Interviewer: What is the target?

Designer: A WD40 domain-containing protein from flowering plants, annotated as anaphase-promoting complex subunit 4. The site lies mainly on strands, around L37, D45 to S51 and K76 to Q79, with nearby loops.Interviewer: The target sequence is: MEGIRYYEKGALALSGMPDAQSKPVLLCSLNDNTVRLYDLPSFSDRGRIFSKQEIRAIQAGPGGLFFTGDGTGELKVWQWVIDGSQTK

The starting binder, a nanobody numbered sequentially along its chain, is: QVQLVESGGGLVQAGGSLRLSCAASRSVIKLIELGWYRQAPGKQRELVADITIDGSINYADSVKGRFTIARDNAKNTAYLQMNSLKPEDTAVYYCNAQLREGVFRILWGQGTQVTVSS

Folding the sequences together gives this model.
């Protein structure tokens, strides 16, 4: 695994947190109005979140929640969802 | 718990067409962003197309002109019409949606295989 990734779009905020199955995930918001998600430690691509405004802050919360703050001042509360696929 | 369910995949000859569908398991939940992604063996997952609740649409360059995304908000269903299929379109296709049920959530479907033979 490489510990370095390069983005053509600037990185704005980073946060590491467990998902609903306690697996570590890295969230990285970019100035292209996305948040990129990676499983850790592999850095395997786990998809992305689209938003209409740049996400400027990402914070883990209790109970499988996480929070995002964007450039308009909007705060969103997100909940990790247990994947419907096989678990451990 | 709400799930996204994909359907419409299968085996098709090059030049053929398929229509993928994606629906939430509970129709009362409003989907905000809907998107189709695909992942071929040994490749990174990539965005294919997305559509916002206000109707804005984006396509990957590799599918523009051949694929059409649509949504039916009354049925909480997204569609991906795939025409002029090529062997390089072979992949597992995933539906993704952002939704709100009290809090915001990101859902992924289980995936549906699309195989395009030459």
């Amino acid at each position: 695994m490489e510990g370095i990734r390069y983005y053509e779009k600037g990185a704005l905020a980073l946060s590491g947190m467990p998902d609903a199955q306690s697996k570590p995930v890295l969230l990285c918001s970019l100035n292209d109005n996305t948040v990129r998600l990676y499983d850790l430690p592999s850095f395997s691509d786990r998809g992305r979140i689209f938003s209409k405004q740049e996400i400027r802050a990402i914070q883990a919360g209790p109970g499988g929640l996480f929070f995002t703050g964007d450039g308009t001042g909007e705060l969103k509360v997100w909940q990790w969802v247990i994947d419907g696929s096989q678990t451990k | 718990q709400v799930q996204l369910v994909e359907s419409g995949g299968g085996l098709v000859q090059a030049g053929g067409s398929l229509r993928l569908s994606c629906a939430a398991s509970r129709s009362v939940i409003k989907l905000i962003e809907l998107g189709w992604y695909r992942q071929a063996p040994g490749k990174q997952r990539e965005l294919v197309a997305d559509i916002t609740i206000d109707g804005s649409i984006n396509y990957a360059d590799s599918v523009k002109g051949r694929f059409t995304i649509a949504r039916d908000n009354a049925k909480n269903t997204a569609y991906l019409q795939m025409n002029s299929l090529k062997p390089e379109d072979t992949a597992v296709y995933y539906c993704n949606a952002q939704l709100r049920e009290g809090v915001f959530r990101i859902l992924w479907g289980q995936g549906t295989q699309v195989t395009v033979s030459s």

Where does it sit?

Designer: Its CDR3 loop lies along target V77 to V81 and reaches I49 and F50. All structures and binding changes here come from computed predictions, not measurements.

Interviewer: After binder edit D50->Y, how well does it bind?

Designer: Probably better. In CDR2, aspartate only grazes target F50, while tyrosine rests against it. An aromatic ring likely suits that nonpolar neighbor better than a charge. This becomes the current lead.

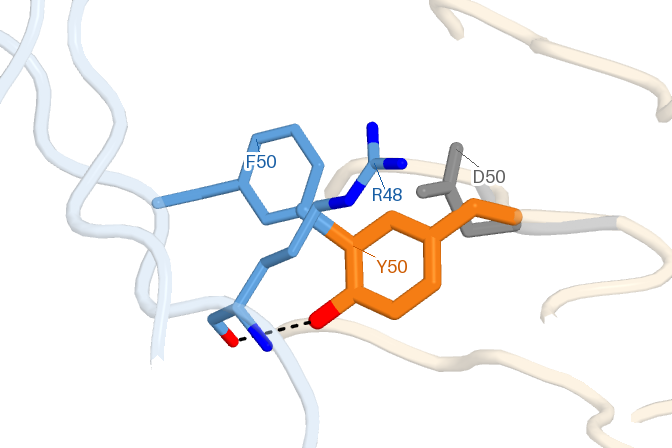
D50->Y near target R48 and F50, with the old binder overlaid on the new pose: old side chain gray, new orange, target blue. These views use one predicted model apiece and draw its polar contacts as dashes; the discussion ignores those that don't recur across predictions.

Interviewer: Do I106->L and L107->V, in CDR3, strengthen binding?

Designer: Yes, in the prediction, and both stay. Binder position 106 trades target I49 and W78 for L37 and R48, while 107 loosens its hold on target V81. Leucine's shape may fit better, but the edits aren't separated.

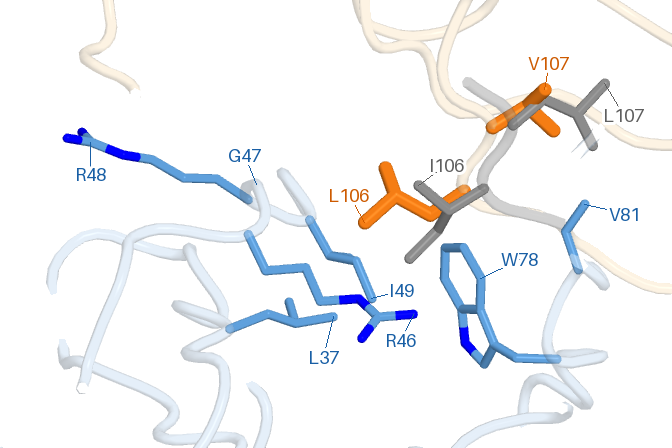
I106->L and L107->V with target L37, R48, I49, W78 and V81.

Interviewer: With L106->Q, does the binder become less sticky?

Designer: Yes, far less by prediction, with no reliable placement. Glutamine's polar amide is probably a poor replacement for leucine against target L37 and R48. The current lead stands.

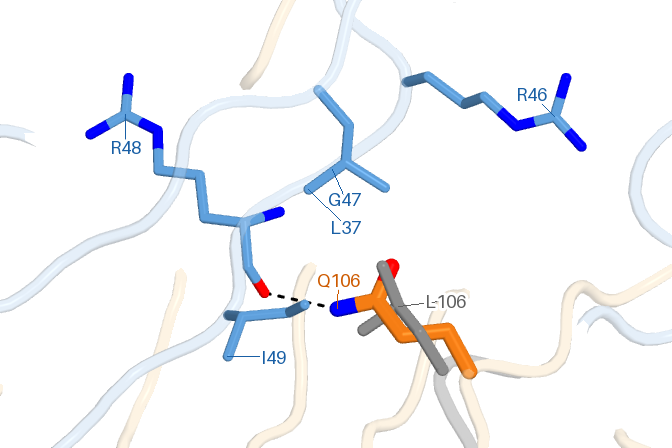
L106->Q near target L37, R48 and I49.

Interviewer: How does it bind after E33->A, F104->W and R105->K?

Designer: Probably better, so all three carry forward. In CDR1, A33 still touches target F50, without glutamate's charge. Binder W104 keeps contact with target K76 and W78, plus backbone hydrogen bonds to V77 and Q79. Binder K105 retains target V81 but loses Q79. These contacts single out no cause.

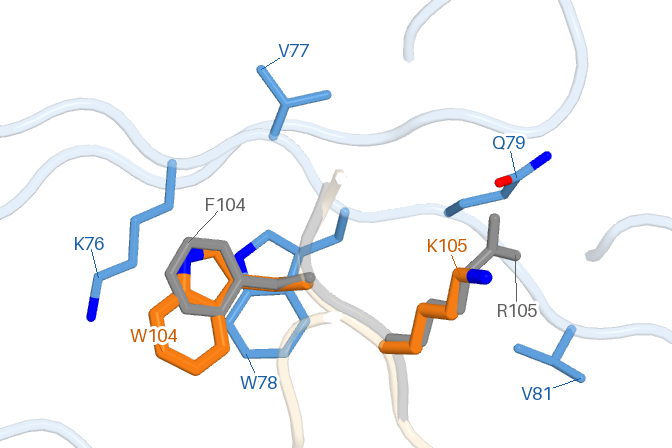
F104->W and R105->K beside target K76 to Q79 and V81.

Interviewer: Does L106->V improve on the current lead?

Designer: No, predicted binding weakens greatly. Leucine touches target L37, R48 and I49, while valine reaches only I49. Being nonpolar apparently isn't enough without the reach.

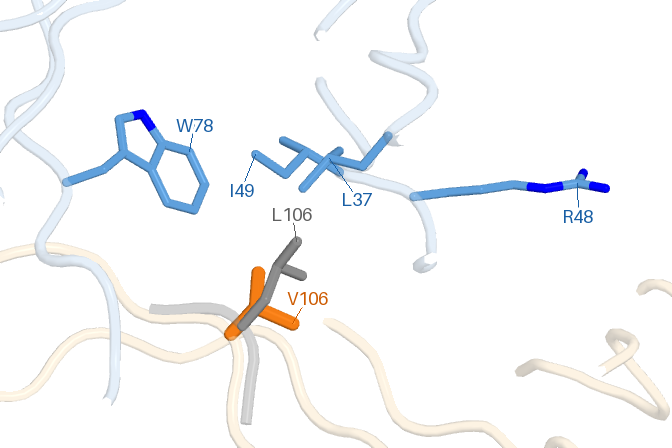
L106->V with target L37, R48, I49 and W78.

Interviewer: Is the mutant with Y50->M, Q98->M and V107->I less sticky?

Designer: Yes, it is expected to be much less so, and its pose is uncertain. It gives up the ring beside target F50 and the hydrogen bond from binder Q98, in CDR3, to F50's backbone. Either loss could matter.

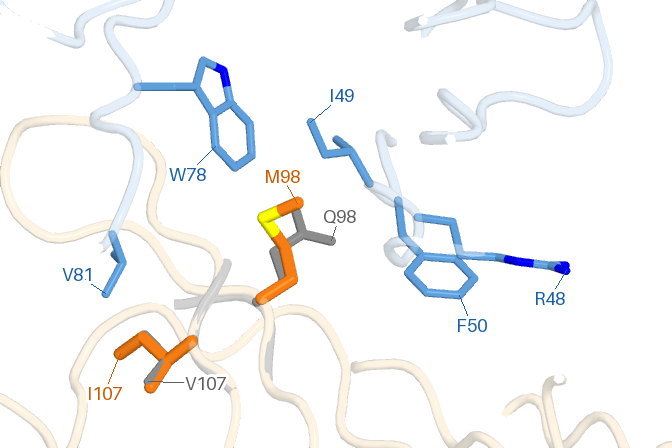
Q98->M and V107->I overlaid on the earlier pose, near target I49, F50, W78 and V81.

Interviewer: After Q98->G, V103->I and W104->F, how does it fare?

Designer: Probably far worse, with no dependable pose. Glycine removes the side chain touching target I49, F50 and W78. I suspect that most, since earlier designs accommodate F104, but it isn't isolated.

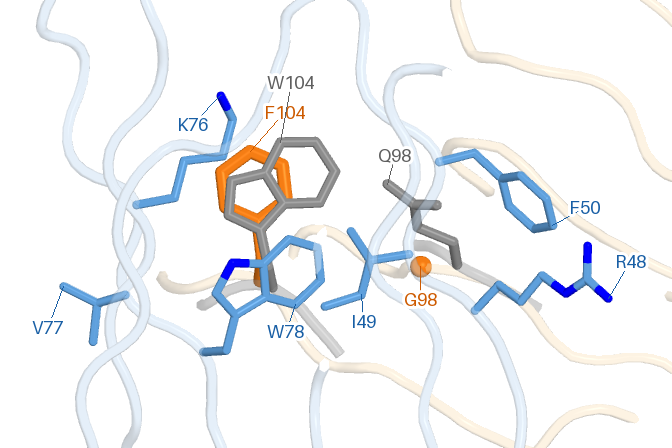
W104->F and Q98->G near target I49, F50, K76 and W78.

Interviewer: Do A33->R, T52->P and L106->Q bring stronger binding?

Designer: No, much weaker in the model. Binder R33 still meets target F50, but P52 in CDR2 loses it, and Q106 merely brushes its neighbors. A salt bridge appears between binder D54 and target K52, apparently without compensating.

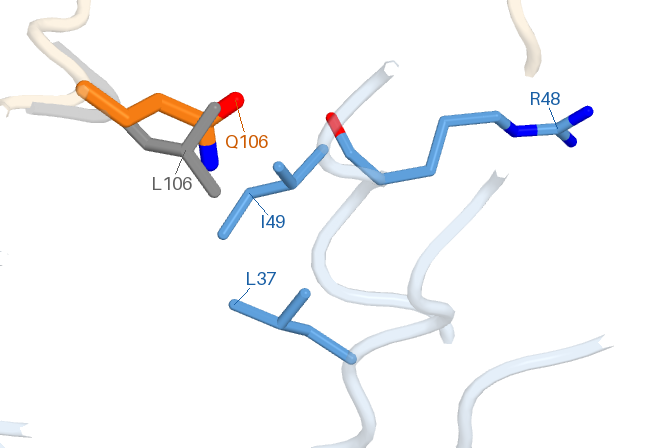
L106->Q beside target L37, R48 and I49.

Interviewer: Does V103->A cost any stickiness?

Designer: No, it is predicted to bind about equally. This CDR3 position keeps target V77 and exchanges Q79 for W78, so valine's extra bulk seems dispensable. The current lead keeps valine.

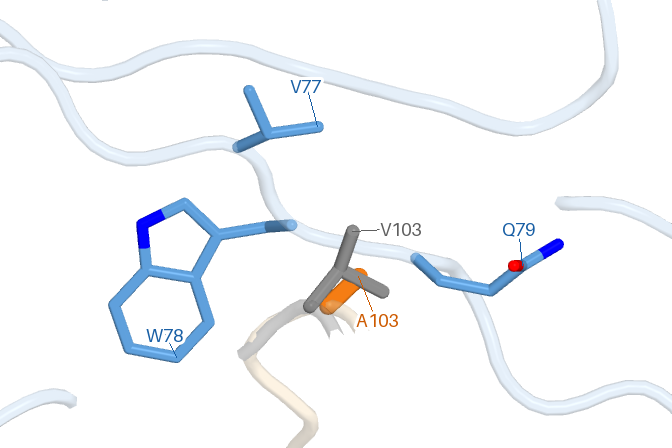
V103->A with target V77, W78 and Q79.

Interviewer: How well does it bind with I53->V, L99->I and V107->L?

Designer: Probably better, making this the current lead. In CDR2, V53 meets target F50, S51 and K52, where isoleucine had no stable contact. Restored binder L107 sits against target V81, and framework W108 regains a hydrogen bond to target R46's backbone. Binder 99 makes no lasting contact either way. The added packing may explain the shared gain.

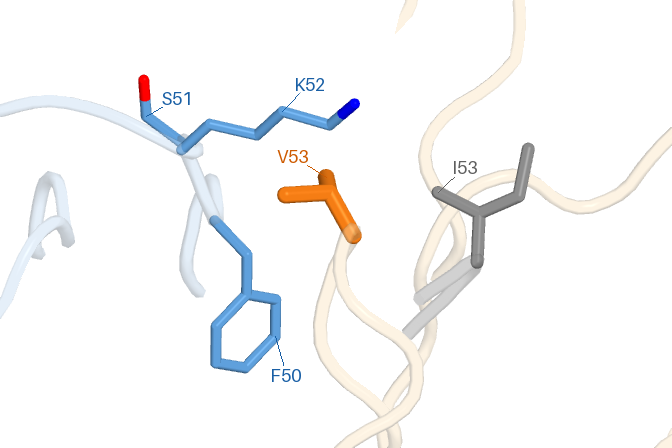
I53->V near target F50, S51 and K52, with the old binder overlaid on the new pose.

Interviewer: Do D54->Y and L106->I strengthen it?

Designer: No, computed binding weakens. Binder Y54 gains target S51 and K52, but V53 loses F50 and S51. Binder I106 turns from target L37 and R48 to I49 and W78, and framework Y37 loses its hydrogen bond to R48's backbone. The losses seem to outweigh the gains.

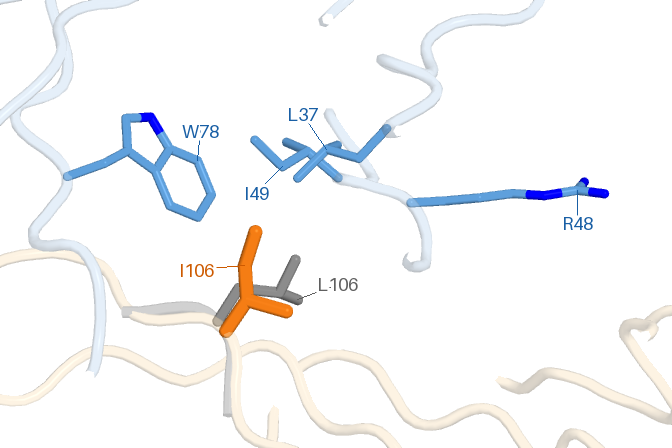
L106->I with target L37, R48, I49 and W78.

Interviewer: With D54->W, W104->G and L106->W, is it less sticky?

Designer: Yes, far less in the prediction, and the pose moves. Binder W54 takes over V53's contacts, and W106 touches target L37, R48 and I49. But G104 loses the ring contacts and both backbone hydrogen bonds. Flexible glycine may leave CDR3 poorly anchored.

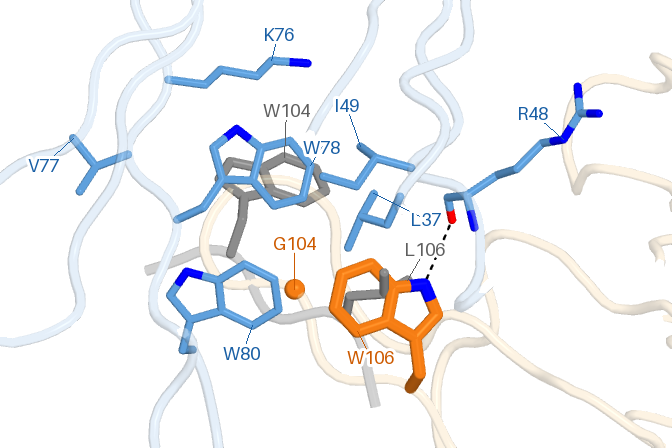
L106->W and W104->G near target L37, R48, K76 and W78.

Interviewer: What about binding after Q98->L, W104->G and L106->Q?

Designer: Probably much worse, with no trustworthy placement. The mutant removes a hydrogen-bonding amide, an aromatic ring and a nonpolar contact together, so blame can't be divided.

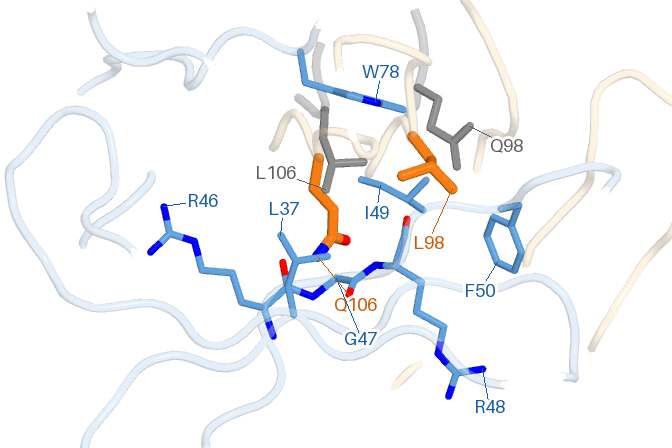
L106->Q and Q98->L overlaid on the earlier pose, near target L37, R48, F50 and W78.

Interviewer: Does Q98->M alone give stronger binding?

Designer: No, predicted binding falls sharply and the pose becomes uncertain. Methionine is similar in size but cannot replace glutamine's hydrogen bond to target F50's backbone, suggesting that this bond matters.

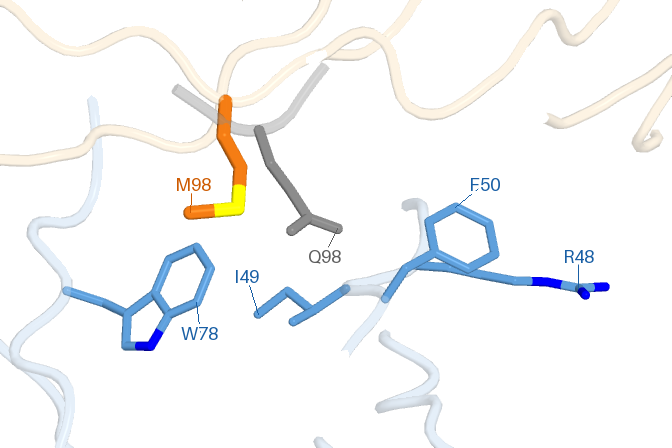
Q98->M overlaid on the earlier pose, near target I49, F50 and W78.

Interviewer: Do I51->L, W104->R and L106->I reduce stickiness?

Designer: Yes, greatly by prediction, and no convincing pose emerges. Binder I51 only skims target F50. Arginine would bring positive charge beside target K76, a plausible problem, though position 106 also changes.

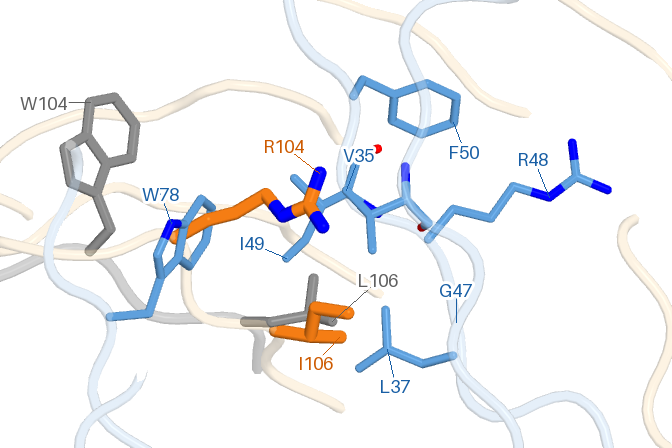
W104->R and L106->I overlaid on the earlier pose, near target L37, R48, I49 and W78.

Interviewer: After I29->F and L106->R, how well does it bind?

Designer: Probably far less well, without a settled pose. Binder I29, in CDR1, has no regular target contact. Arginine at 106 would face nonpolar target L37 and positive R48, making it the likelier cause.

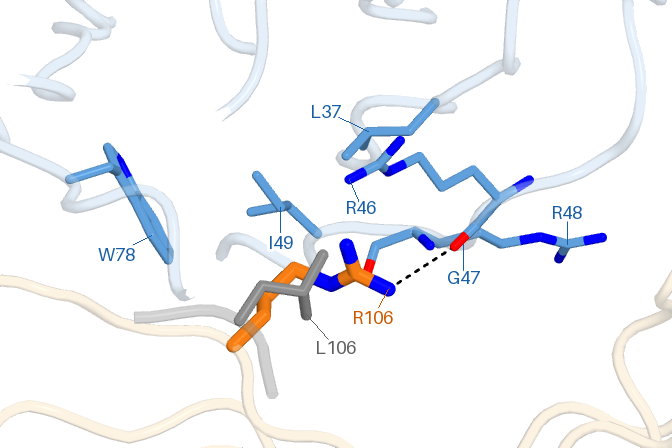
L106->R near target L37, R48 and I49.

Interviewer: Do W104->Y, K105->L and L106->I tighten binding?

Designer: No, modelled binding is far weaker. Binder Y104 and L105 keep their predecessors' partners, while I106 keeps target L37 but swaps R48 for I49 and W78. Binder Y37's hydrogen bond goes, as do V53's contacts with target F50 and S51. This only partly explains so large a drop.

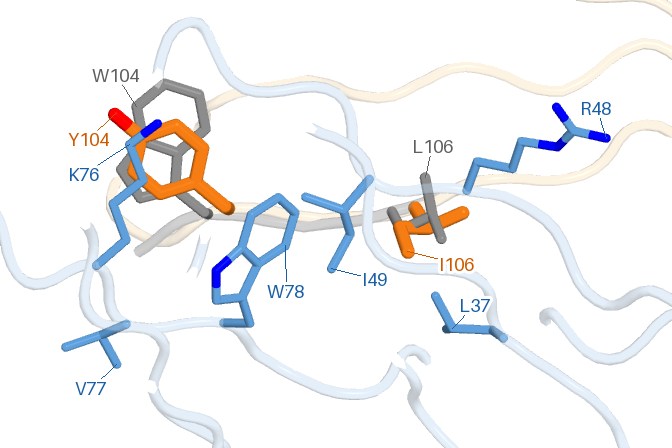
W104->Y and L106->I with target L37, R48, K76 and W78.

Interviewer: Which design comes out best?

Designer: The current lead, with a confidently modelled interface and far better predicted binding than the start. It carries E33->A, D50->Y, I53->V, L99->I, F104->W, R105->K and I106->L.

Its sequence is: QVQLVESGGGLVQAGGSLRLSCAASRSVIKLIALGWYRQAPGKQRELVAYITVDGSINYADSVKGRFTIARDNAKNTAYLQMNSLKPEDTAVYYCNAQIREGVWKLLWGQGTQVTVSS

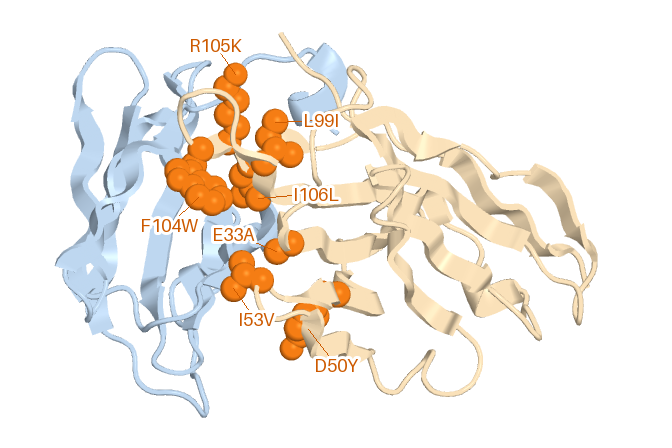
The final complex, target pale blue and binder pale orange, with changed side chains as orange spheres.

Interviewer: What does this target want from a binder?

Designer: The predictions favor surrounding target F50 with uncharged side chains, notably tyrosine at binder 50, and hydrogen bonding to its backbone through glutamine at 98. They favor leucine at binder 106, against target L37 and R48. At binder 104, they favor tryptophan against target K76 and W78, with its backbone paired to V77 and Q79, though that edit is never isolated. Binder V53, L107, Y37 and W108 extend the interface, and 103 tolerates alanine.

The clearest things to avoid are methionine at 98 and glutamine or valine at 106. Glycine at 104 and arginine at 104 or 106 also look unfavorable, but only on evidence from combined edits.